Substitutions in a nanobody against a bacterial SDR family oxidoreductase

Target: MKSGRGRGFFQANVADELAVADMVAAIDAELGLIDLLVTNAAVSMQAGHSTLDLDDFRRIMATNVEGTLIPIMAVKDGMVSRGFGGIVCVASVAGLRPRPLGITYSTSKAAVVALARNFAAALGPEVRVNCVAPGLIETDMIAGLDPDVQDAMRDEAFVKRLGQPEDIAEAIVFLLSDKASFVSGQTFVADGGRITLP

Starting nanobody, numbered sequentially: EVQLVESGGGVVQPGGSLRLSCVASRINFEMAWMAWYRQTPGNQRDWLATISDLGTLVYADSVKGRFTVSRDNAKNTVYLQMNSLRPEDTALYYCRDLLGNYWGQGTLVTVSS

Structure prediction before any mutation:
């Protein structure tokens, strides 16, 4: 009996459709059918209007956008046919506001938000699809900074602390759970209130 | 690749002023926490000043009131205005992208009487 536990490691380039299909087939064989998906494919790069490079653009779109789309494509039909599924895409506030020095990256993250929104509409009522946009998460690197800098990082958030990986994980778990049954197509900014959007 | 290029260092008399610049490329500058550090021979780099992407300013006690950090996002540049310089301020000055953990190569400031 599998009491909601079953862990495996399956390596795939998420921008490679065949590799992802093979990965999903292996997961299905060893662990069972996928009801919940979290996507977190991301590459960041600065590109202003005068430094755009079409090859960089293509690469970032492939990694960030296709790397979100392809896993969804691999699991969505099964979720719909079983009448149940949940998807959370890790997004960015860069996809929600203008970034003149992040044209390529911001465009890719806006596309991720759009993918999630459109799939929420298309796959409902069976499947809910949402995004999480994380804030500053405490790392060993941040812990090594001057205490006054760390205090300033904490003070910029309304909740007056850095996030922990567990804070983002709890937001993801909530969005995937039945407790969020009336939440679909939304982007949850989980940053302690550091950046507010209209 | 990421590059942080400092400039504006030089030789100045005690009591003088200098303005350092750091031009960043291929980082997410608008979301970056940018900082200035300095290093004297045989010592570790000392943090001096930080400016957040939201404009929050933090200064080390040793430079508060004399140094001012600022940024120009349109130029991908962070500045350090250094006033009332003392011989003890002689050091190699570095800019740093705190969240990306990238460092520049440094610019030398010499304050001599």
């Amino acid at each position: 009996m599998k009491s909601g536990r079953g862990r495996g490691f399956f390596q795939a380039n998420v921008a490679d459709e065949l590799a992802v299909a093979d990965m999903v087939a292996a997961i299905d064989a060893e662990l069972g059918l996928i009801d919940l998906l979290v996507t977190n494919a991301a590459v960041s790069m600065q590109a202003g209007h005068s430094t755009l490079d079409l090859d960089d653009f293509r690469r970032i779109m492939a990694t960030n956008v296709e790397g979100t789309l392809i896993p969804i494509m691999a699991v969505k039909d099964g979720m719909v046919s079983r009448g149940f599924g949940g998807i959370v895409c890790v997004a960015s506030v860069a996809g929600l506001r203008p970034r003149p020095l992040g044209i390529t990256y911001s465009t890719s993250k806006a596309a991720v938000v759009a993918l999630a929104r459109n799939f929420a509409a298309a796959l409902g009522p069976e499947v809910r699809v949402n995004c999480v946009a994380p804030g500053l998460i405490e790392t060993d690197m941040i812990a090594g900074l001057d205490p006054d800098v760390q205090d300033a990082m904490r003070d910029e958030a309304f909740v007056k602390r850095l996030g922990q990986p567990e804070d983002i994980a709890e937001a993801i778990v909530f969005l995937l759970s039945d407790k969020a049954s009336f939440v679909s197509g939304q982007t949850f900014v989980a940053d302690g209130g550091r950046i507010t959007l209209p | 690749e990421v590059q942080l290029v400092e400039s504006g260092g030089g030789v100045v008399q005690p009591g003088g002023s200098l303005r350092l610049s750091c031009v960043a490329s291929r980082i997410n500058f608008e979301m970056a926490w940018m900082a200035w550090y300095r290093q004297t021979p045989g010592n570790q780099r000392d943090w001096l000043a930080t400016i957040s992407d939201l404009g929050t300013l933090v200064y080390a006690d040793s430079v508060k009131g004399r140094f001012t950090v600022s940024r120009d996002n349109a130029k991908n540049t962070v500045y350090l205005q250094m006033n009332s310089l003392r011989p003890e301020d002689t050091a190699l000055y570095y800019c740093r992208d705190l969240l990306g953990n990238y460092w520049g190569q440094g610019t030398l400031v010499t304050v001599s009487s």

All structures and binding outcomes here come from prediction, not measurement.

Mutant 1. L99Y and N101V alter CDR3 of the starting design, our first baseline, where L99 rests on target I142 and N101 on M141. As far as binding goes, the pair is predicted to be detrimental. Y99 additionally reaches target L136 and M153, but V101 loses steady contact, which may outweigh the gain.

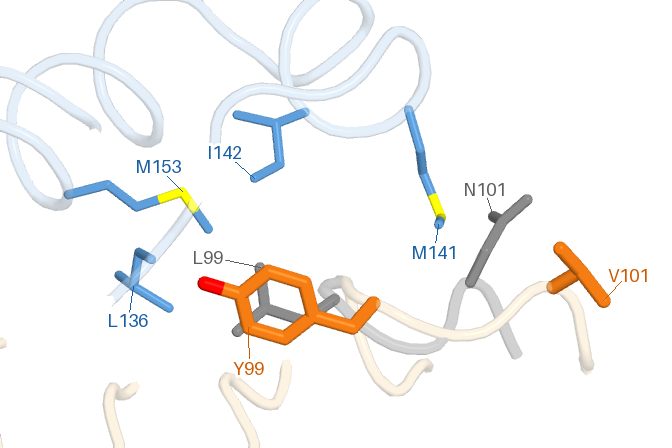
L99Y and N101V beside target L136, M141, I142 and M153, with old side chains gray, new ones orange and target residues blue. Only one of the repeated predictions is pictured each time, with dashes for its possible hydrogen bonds; some don't hold up in repeat predictions, and the text doesn't count them.

Mutant 2. T50R, L54V and R96Y replace residues that respectively meet target V149, lie against E156 and R194, and graze L145. Our calculations indicate that the trio strongly disfavors complex formation. No reliable placement emerges, so contacts cannot explain the result, although a long, charged arginine seems ill suited to nonpolar V149.

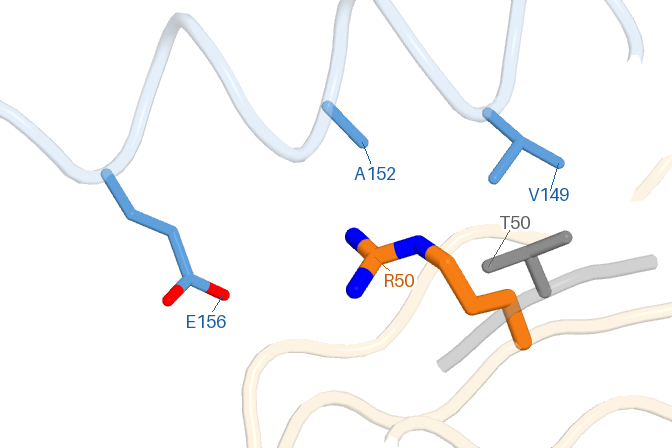
T50R with target V149, A152 and E156.

Mutant 3. I27V and F29E fall in CDR1, where I27 brushes target Q46 and F29 has no stable partner. With both present, the binder's hold is expected to tighten, and they enter the baseline. V27 sits against Q46 with a backbone-to-backbone hydrogen bond, E29 skims target S44 and Q46, and binder D53 gains a salt bridge to target R99. The loop may settle better, though neither substitution can be credited alone.

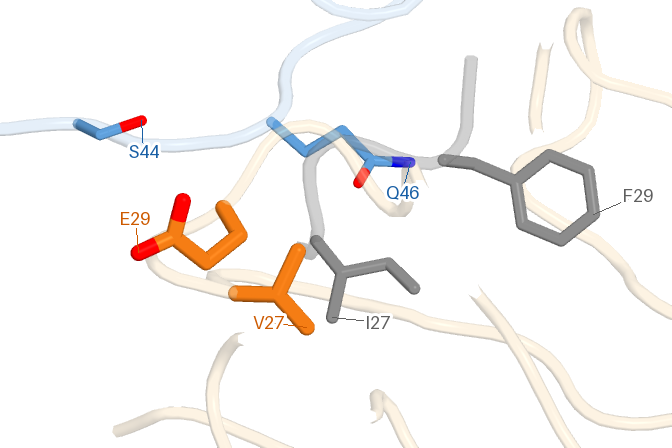
I27V and F29E near target S44 and Q46.

Mutant 4. V27I, L54R and R96I change the Q46 partner, a leucine nestled against target E156, R194 and I195, and an arginine grazing M141 and L145. The computed verdict is an impaired binder. I27 keeps its contacts, while I96 has no steady ones. R54 forms a salt bridge with target E156 but approaches the similarly positive R194 and leaves I195, plausibly a poor trade.

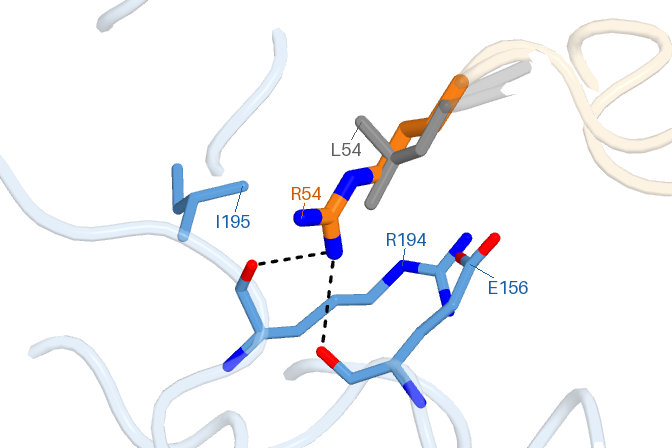
L54R among target E156, R194 and I195.

Mutant 5. D53S and R96Y remove an aspartate that bridges target R99 and R194, despite lying near E156, and the arginine skirting M141 and L145. The modelled outcome is a destabilized complex. S53 offers only a hydrogen bond to R194, and Y96 just brushes M141. Losing a negative charge between two arginines is a likely cost.

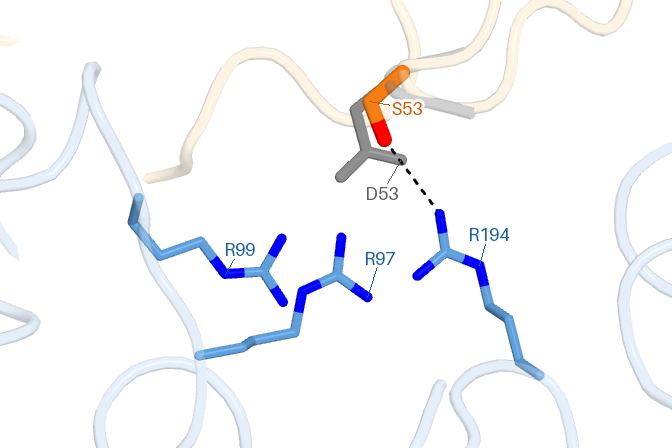
D53S with target R97, R99 and R194.

Mutant 6. R26N, N28S and V58Y affect salt bridges to target D53 and D56, light contact with S44 and M45, and packing against D148, respectively. The mutant is predicted to bind less well than the baseline. S28 hydrogen-bonds to target M45 through the backbone, and Y58 to the backbone of A152. These gains apparently cannot offset losing the salt bridges and binder V27's bond to Q46.

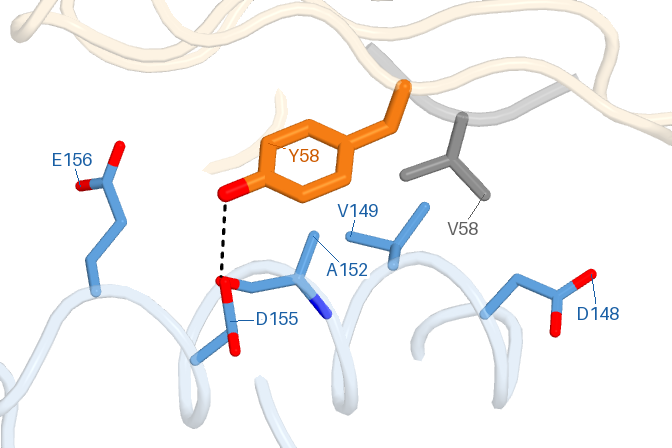
V58Y beside target D148, V149, A152, D155 and E156.

Mutant 7. V27I and N101D alter the residues lying against target Q46 and M141. For predicted binding, the pair is neutral, and the baseline stays. Both contacts survive, as does the backbone bond to Q46, probably because each replacement resembles the original in shape.

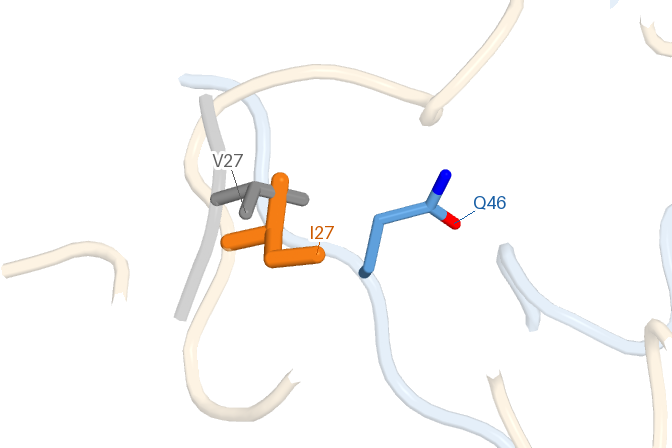
V27I next to target Q46.

Mutant 8. R26H, D53Y and T56H replace the partner of target D53 and D56, the partner of R99 and R194, and a hydrogen bonder to E156. Calculations indicate that the combination disfavors complex formation. H26 now meets target M45, Y53 grazes P100 and L101, and H56 rests on A152. These ring contacts seem poor replacements for complementary charges and a hydrogen bond.

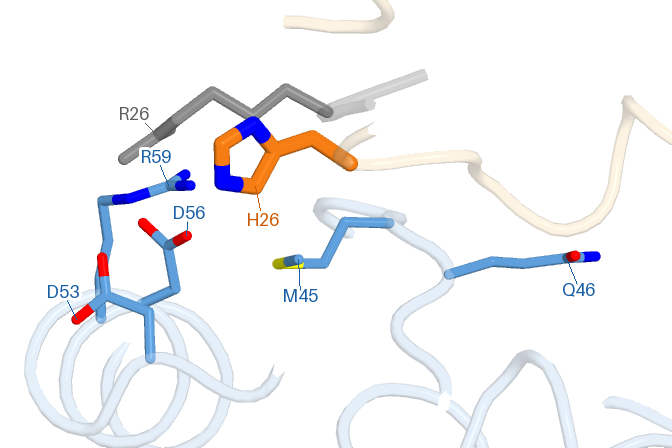
R26H with target M45, Q46, D53, D56 and R59.

Mutant 9. S52N and L98F enlarge a serine hydrogen-bonded to target E156 and a leucine touching L145. With these present, the hold is expected to loosen sharply. N52 keeps the bond and F98 adds target V149, but binder L54 comes away from E156. Extra bulk may disturb a close fit.

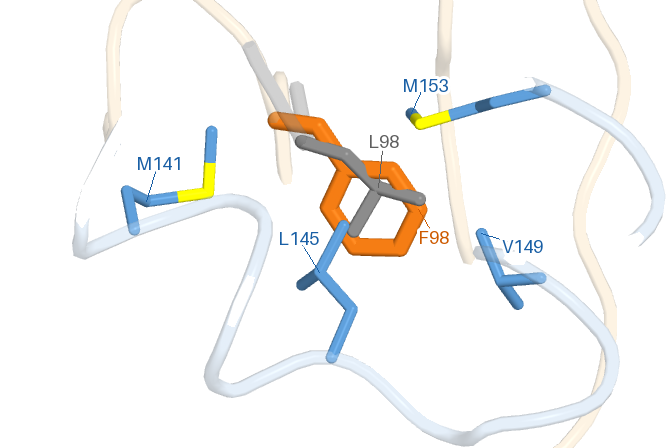
L98F among target M141, L145, V149 and M153.

Mutant 10. V27A trims the residue against target Q46, and S52T adds a methyl group to the serine bonded to E156. The predicted verdict is a greatly impaired binder. T52 retains its bond, but A27 loses steady contact and binder R26 loses its bridge to target D53. Alanine may be too small to anchor CDR1, though T52 could also contribute.

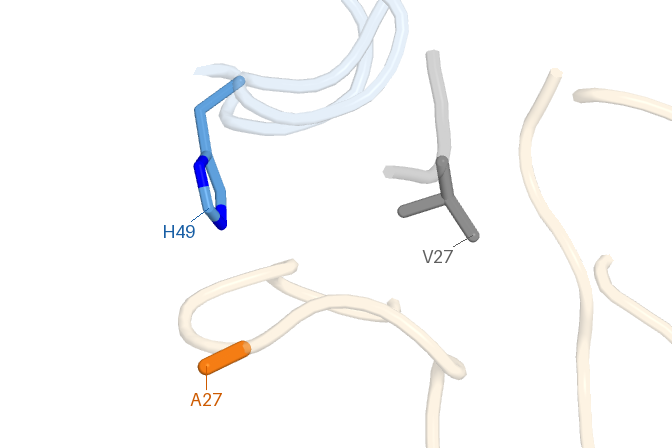
V27A near target H49, with the old binder superimposed on the new pose.

Mutant 11. E29L, E30L and S52P replace a glutamate skimming target S44 and Q46, another bridging R99, and the serine bonded to E156. In the model, they greatly destabilize the complex. L29 brushes target L101, while L30 lies against R99 and P100 without a charge to offer. Proline cannot donate a hydrogen bond, and binder T56 also loses its bond to E156. These polar losses probably matter.

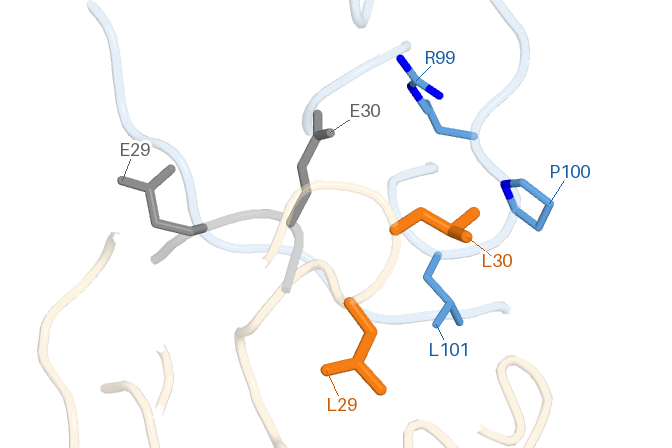
E29L and E30L near target R99, P100 and L101, with the old binder superimposed on the new pose.

Mutant 12. V27I, N28P and E29S rework the stretch that bonds to target Q46 and lightly meets S44 and M45. The mutant is predicted to be superior to the baseline and replaces it. The contacts are essentially unchanged and do not explain why. Proline restricts backbone motion, so it may steady the loop, but its effect is not isolated.

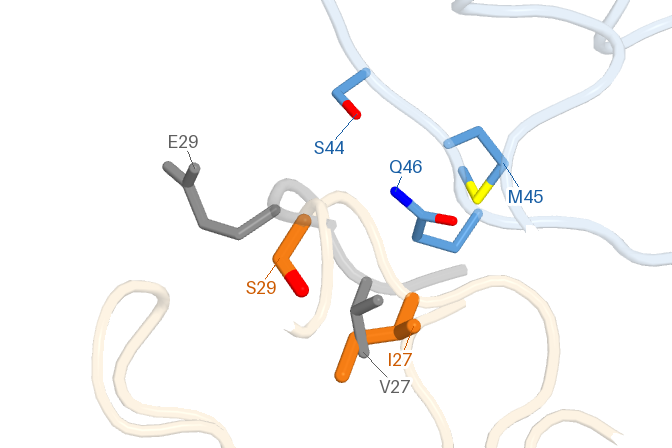
V27I and E29S beside target S44, M45 and Q46.

Mutant 13. S29F, M31F and N101D change residues that respectively skim target S44 and Q46, rest on Q46, and touch M141. For predicted binding, the set is highly detrimental. F29 makes a backbone bond to Q46, F31 reaches target A94, R99 and Y105, and D101 loses steady contact. Binder I27 no longer packs against Q46, suggesting that the rings rearrange CDR1.

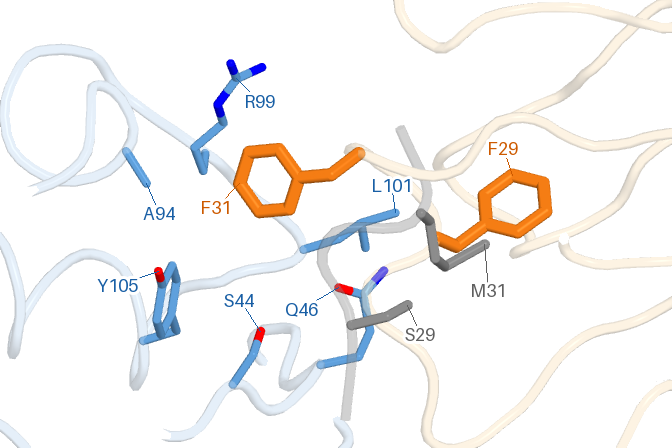
M31F and S29F with target S44, Q46, A94, R99, L101 and Y105.

Mutant 14. T56K and L98W replace the threonine bonded to target E156 and the leucine against L145. Calculations indicate that the pair strongly disfavors complex formation. The binder has no dependable modelled position, leaving the cause uncertain, although crowding at 98 would also fit mutant 9.

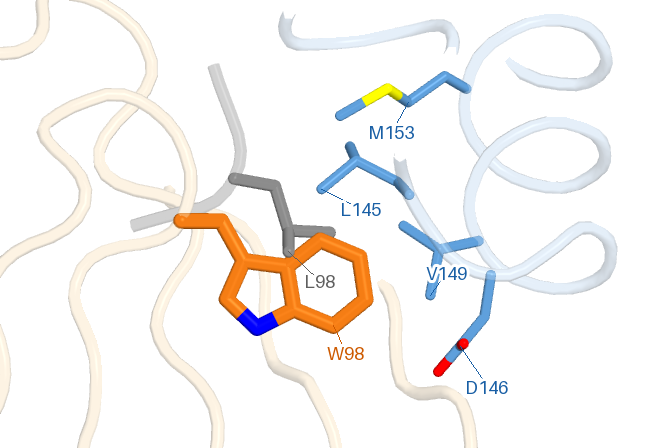
L98W with target L145, D146, V149 and M153.

Mutant 15. V58A shortens the side chain against target D148, and G100S alters a residue without a steady partner. With both present, the binder's grip is expected to hold, and the baseline stays. A58 grazes target D148 and A152, and S100 remains unengaged. Small gains and losses elsewhere may cancel out.

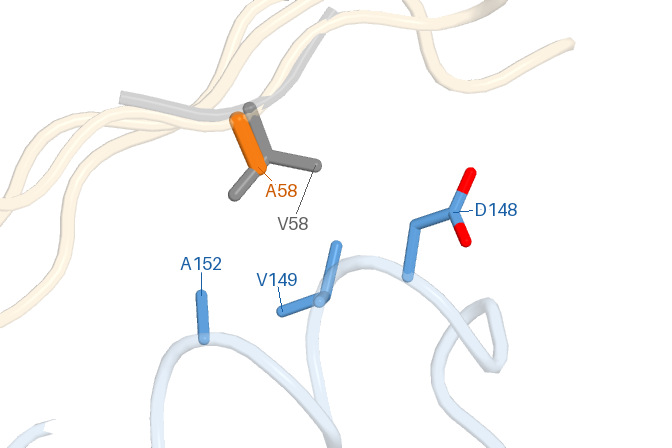
V58A near target D148, V149 and A152.

Mutant 16. P28G and L54I replace the proline brushing target S44 and M45 and the leucine against E156, R194 and I195. The computed verdict is an impaired binder. G28 only skims S44, and I54 retains only E156. Glycine's flexibility, isoleucine's different branching, or both could be responsible.

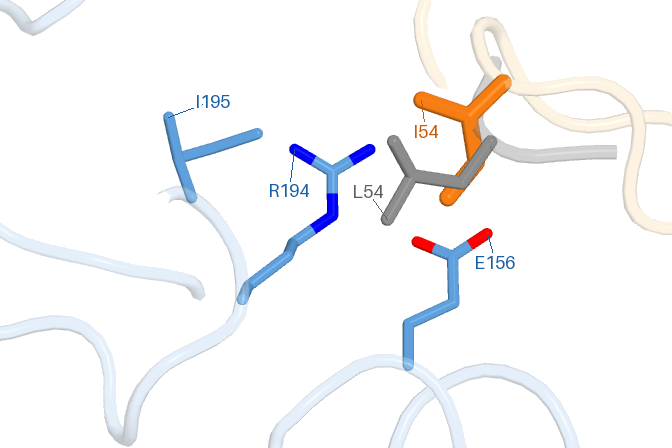
L54I beside target E156, R194 and I195.

The best design is mutant 12: EVQLVESGGGVVQPGGSLRLSCVASRIPSEMAWMAWYRQTPGNQRDWLATISDLGTLVYADSVKGRFTVSRDNAKNTVYLQMNSLRPEDTALYYCRDLLGNYWGQGTLVTVSS

With position 27 back to isoleucine, its net substitutions are N28P and F29S. It is predicted to bind far better than the start, with moderate confidence in the interface.

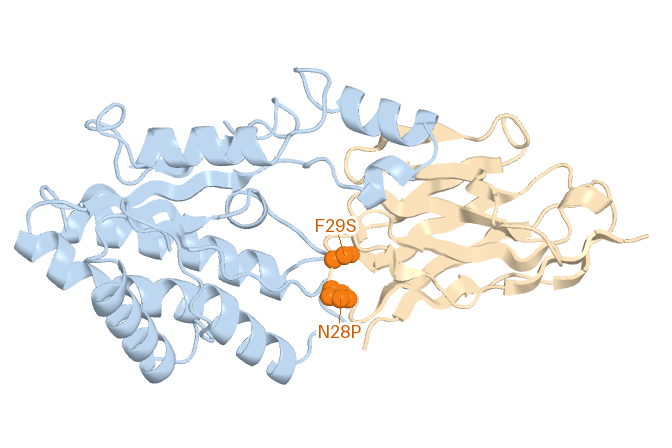
The final complex, with the target pale blue, the binder pale orange and side chains differing from the start as orange spheres.

The predictions favor the following, though every mutant combines substitutions, so individual preferences are inferred. In CDR1, they favor positive R26 facing target D53 and D56, valine or isoleucine at 27 against Q46, proline at 28, and a polar residue at 29. In CDR2, they favor small hydroxyl side chains, S52 and T56, bonding to target E156, with negative D53 facing R194 and leucine at 54 reaching I195. Binder W33, W47, T50, L98 and L99 cover a largely nonpolar patch including target I142, L145, V149 and M153.

The predictions argue against removing salt bridges, replacing S52 or L54, shrinking 27 to alanine, and placing aromatic rings at 29, 31 or 98. Extra contacts seem worth little when they displace those already holding the loops in place.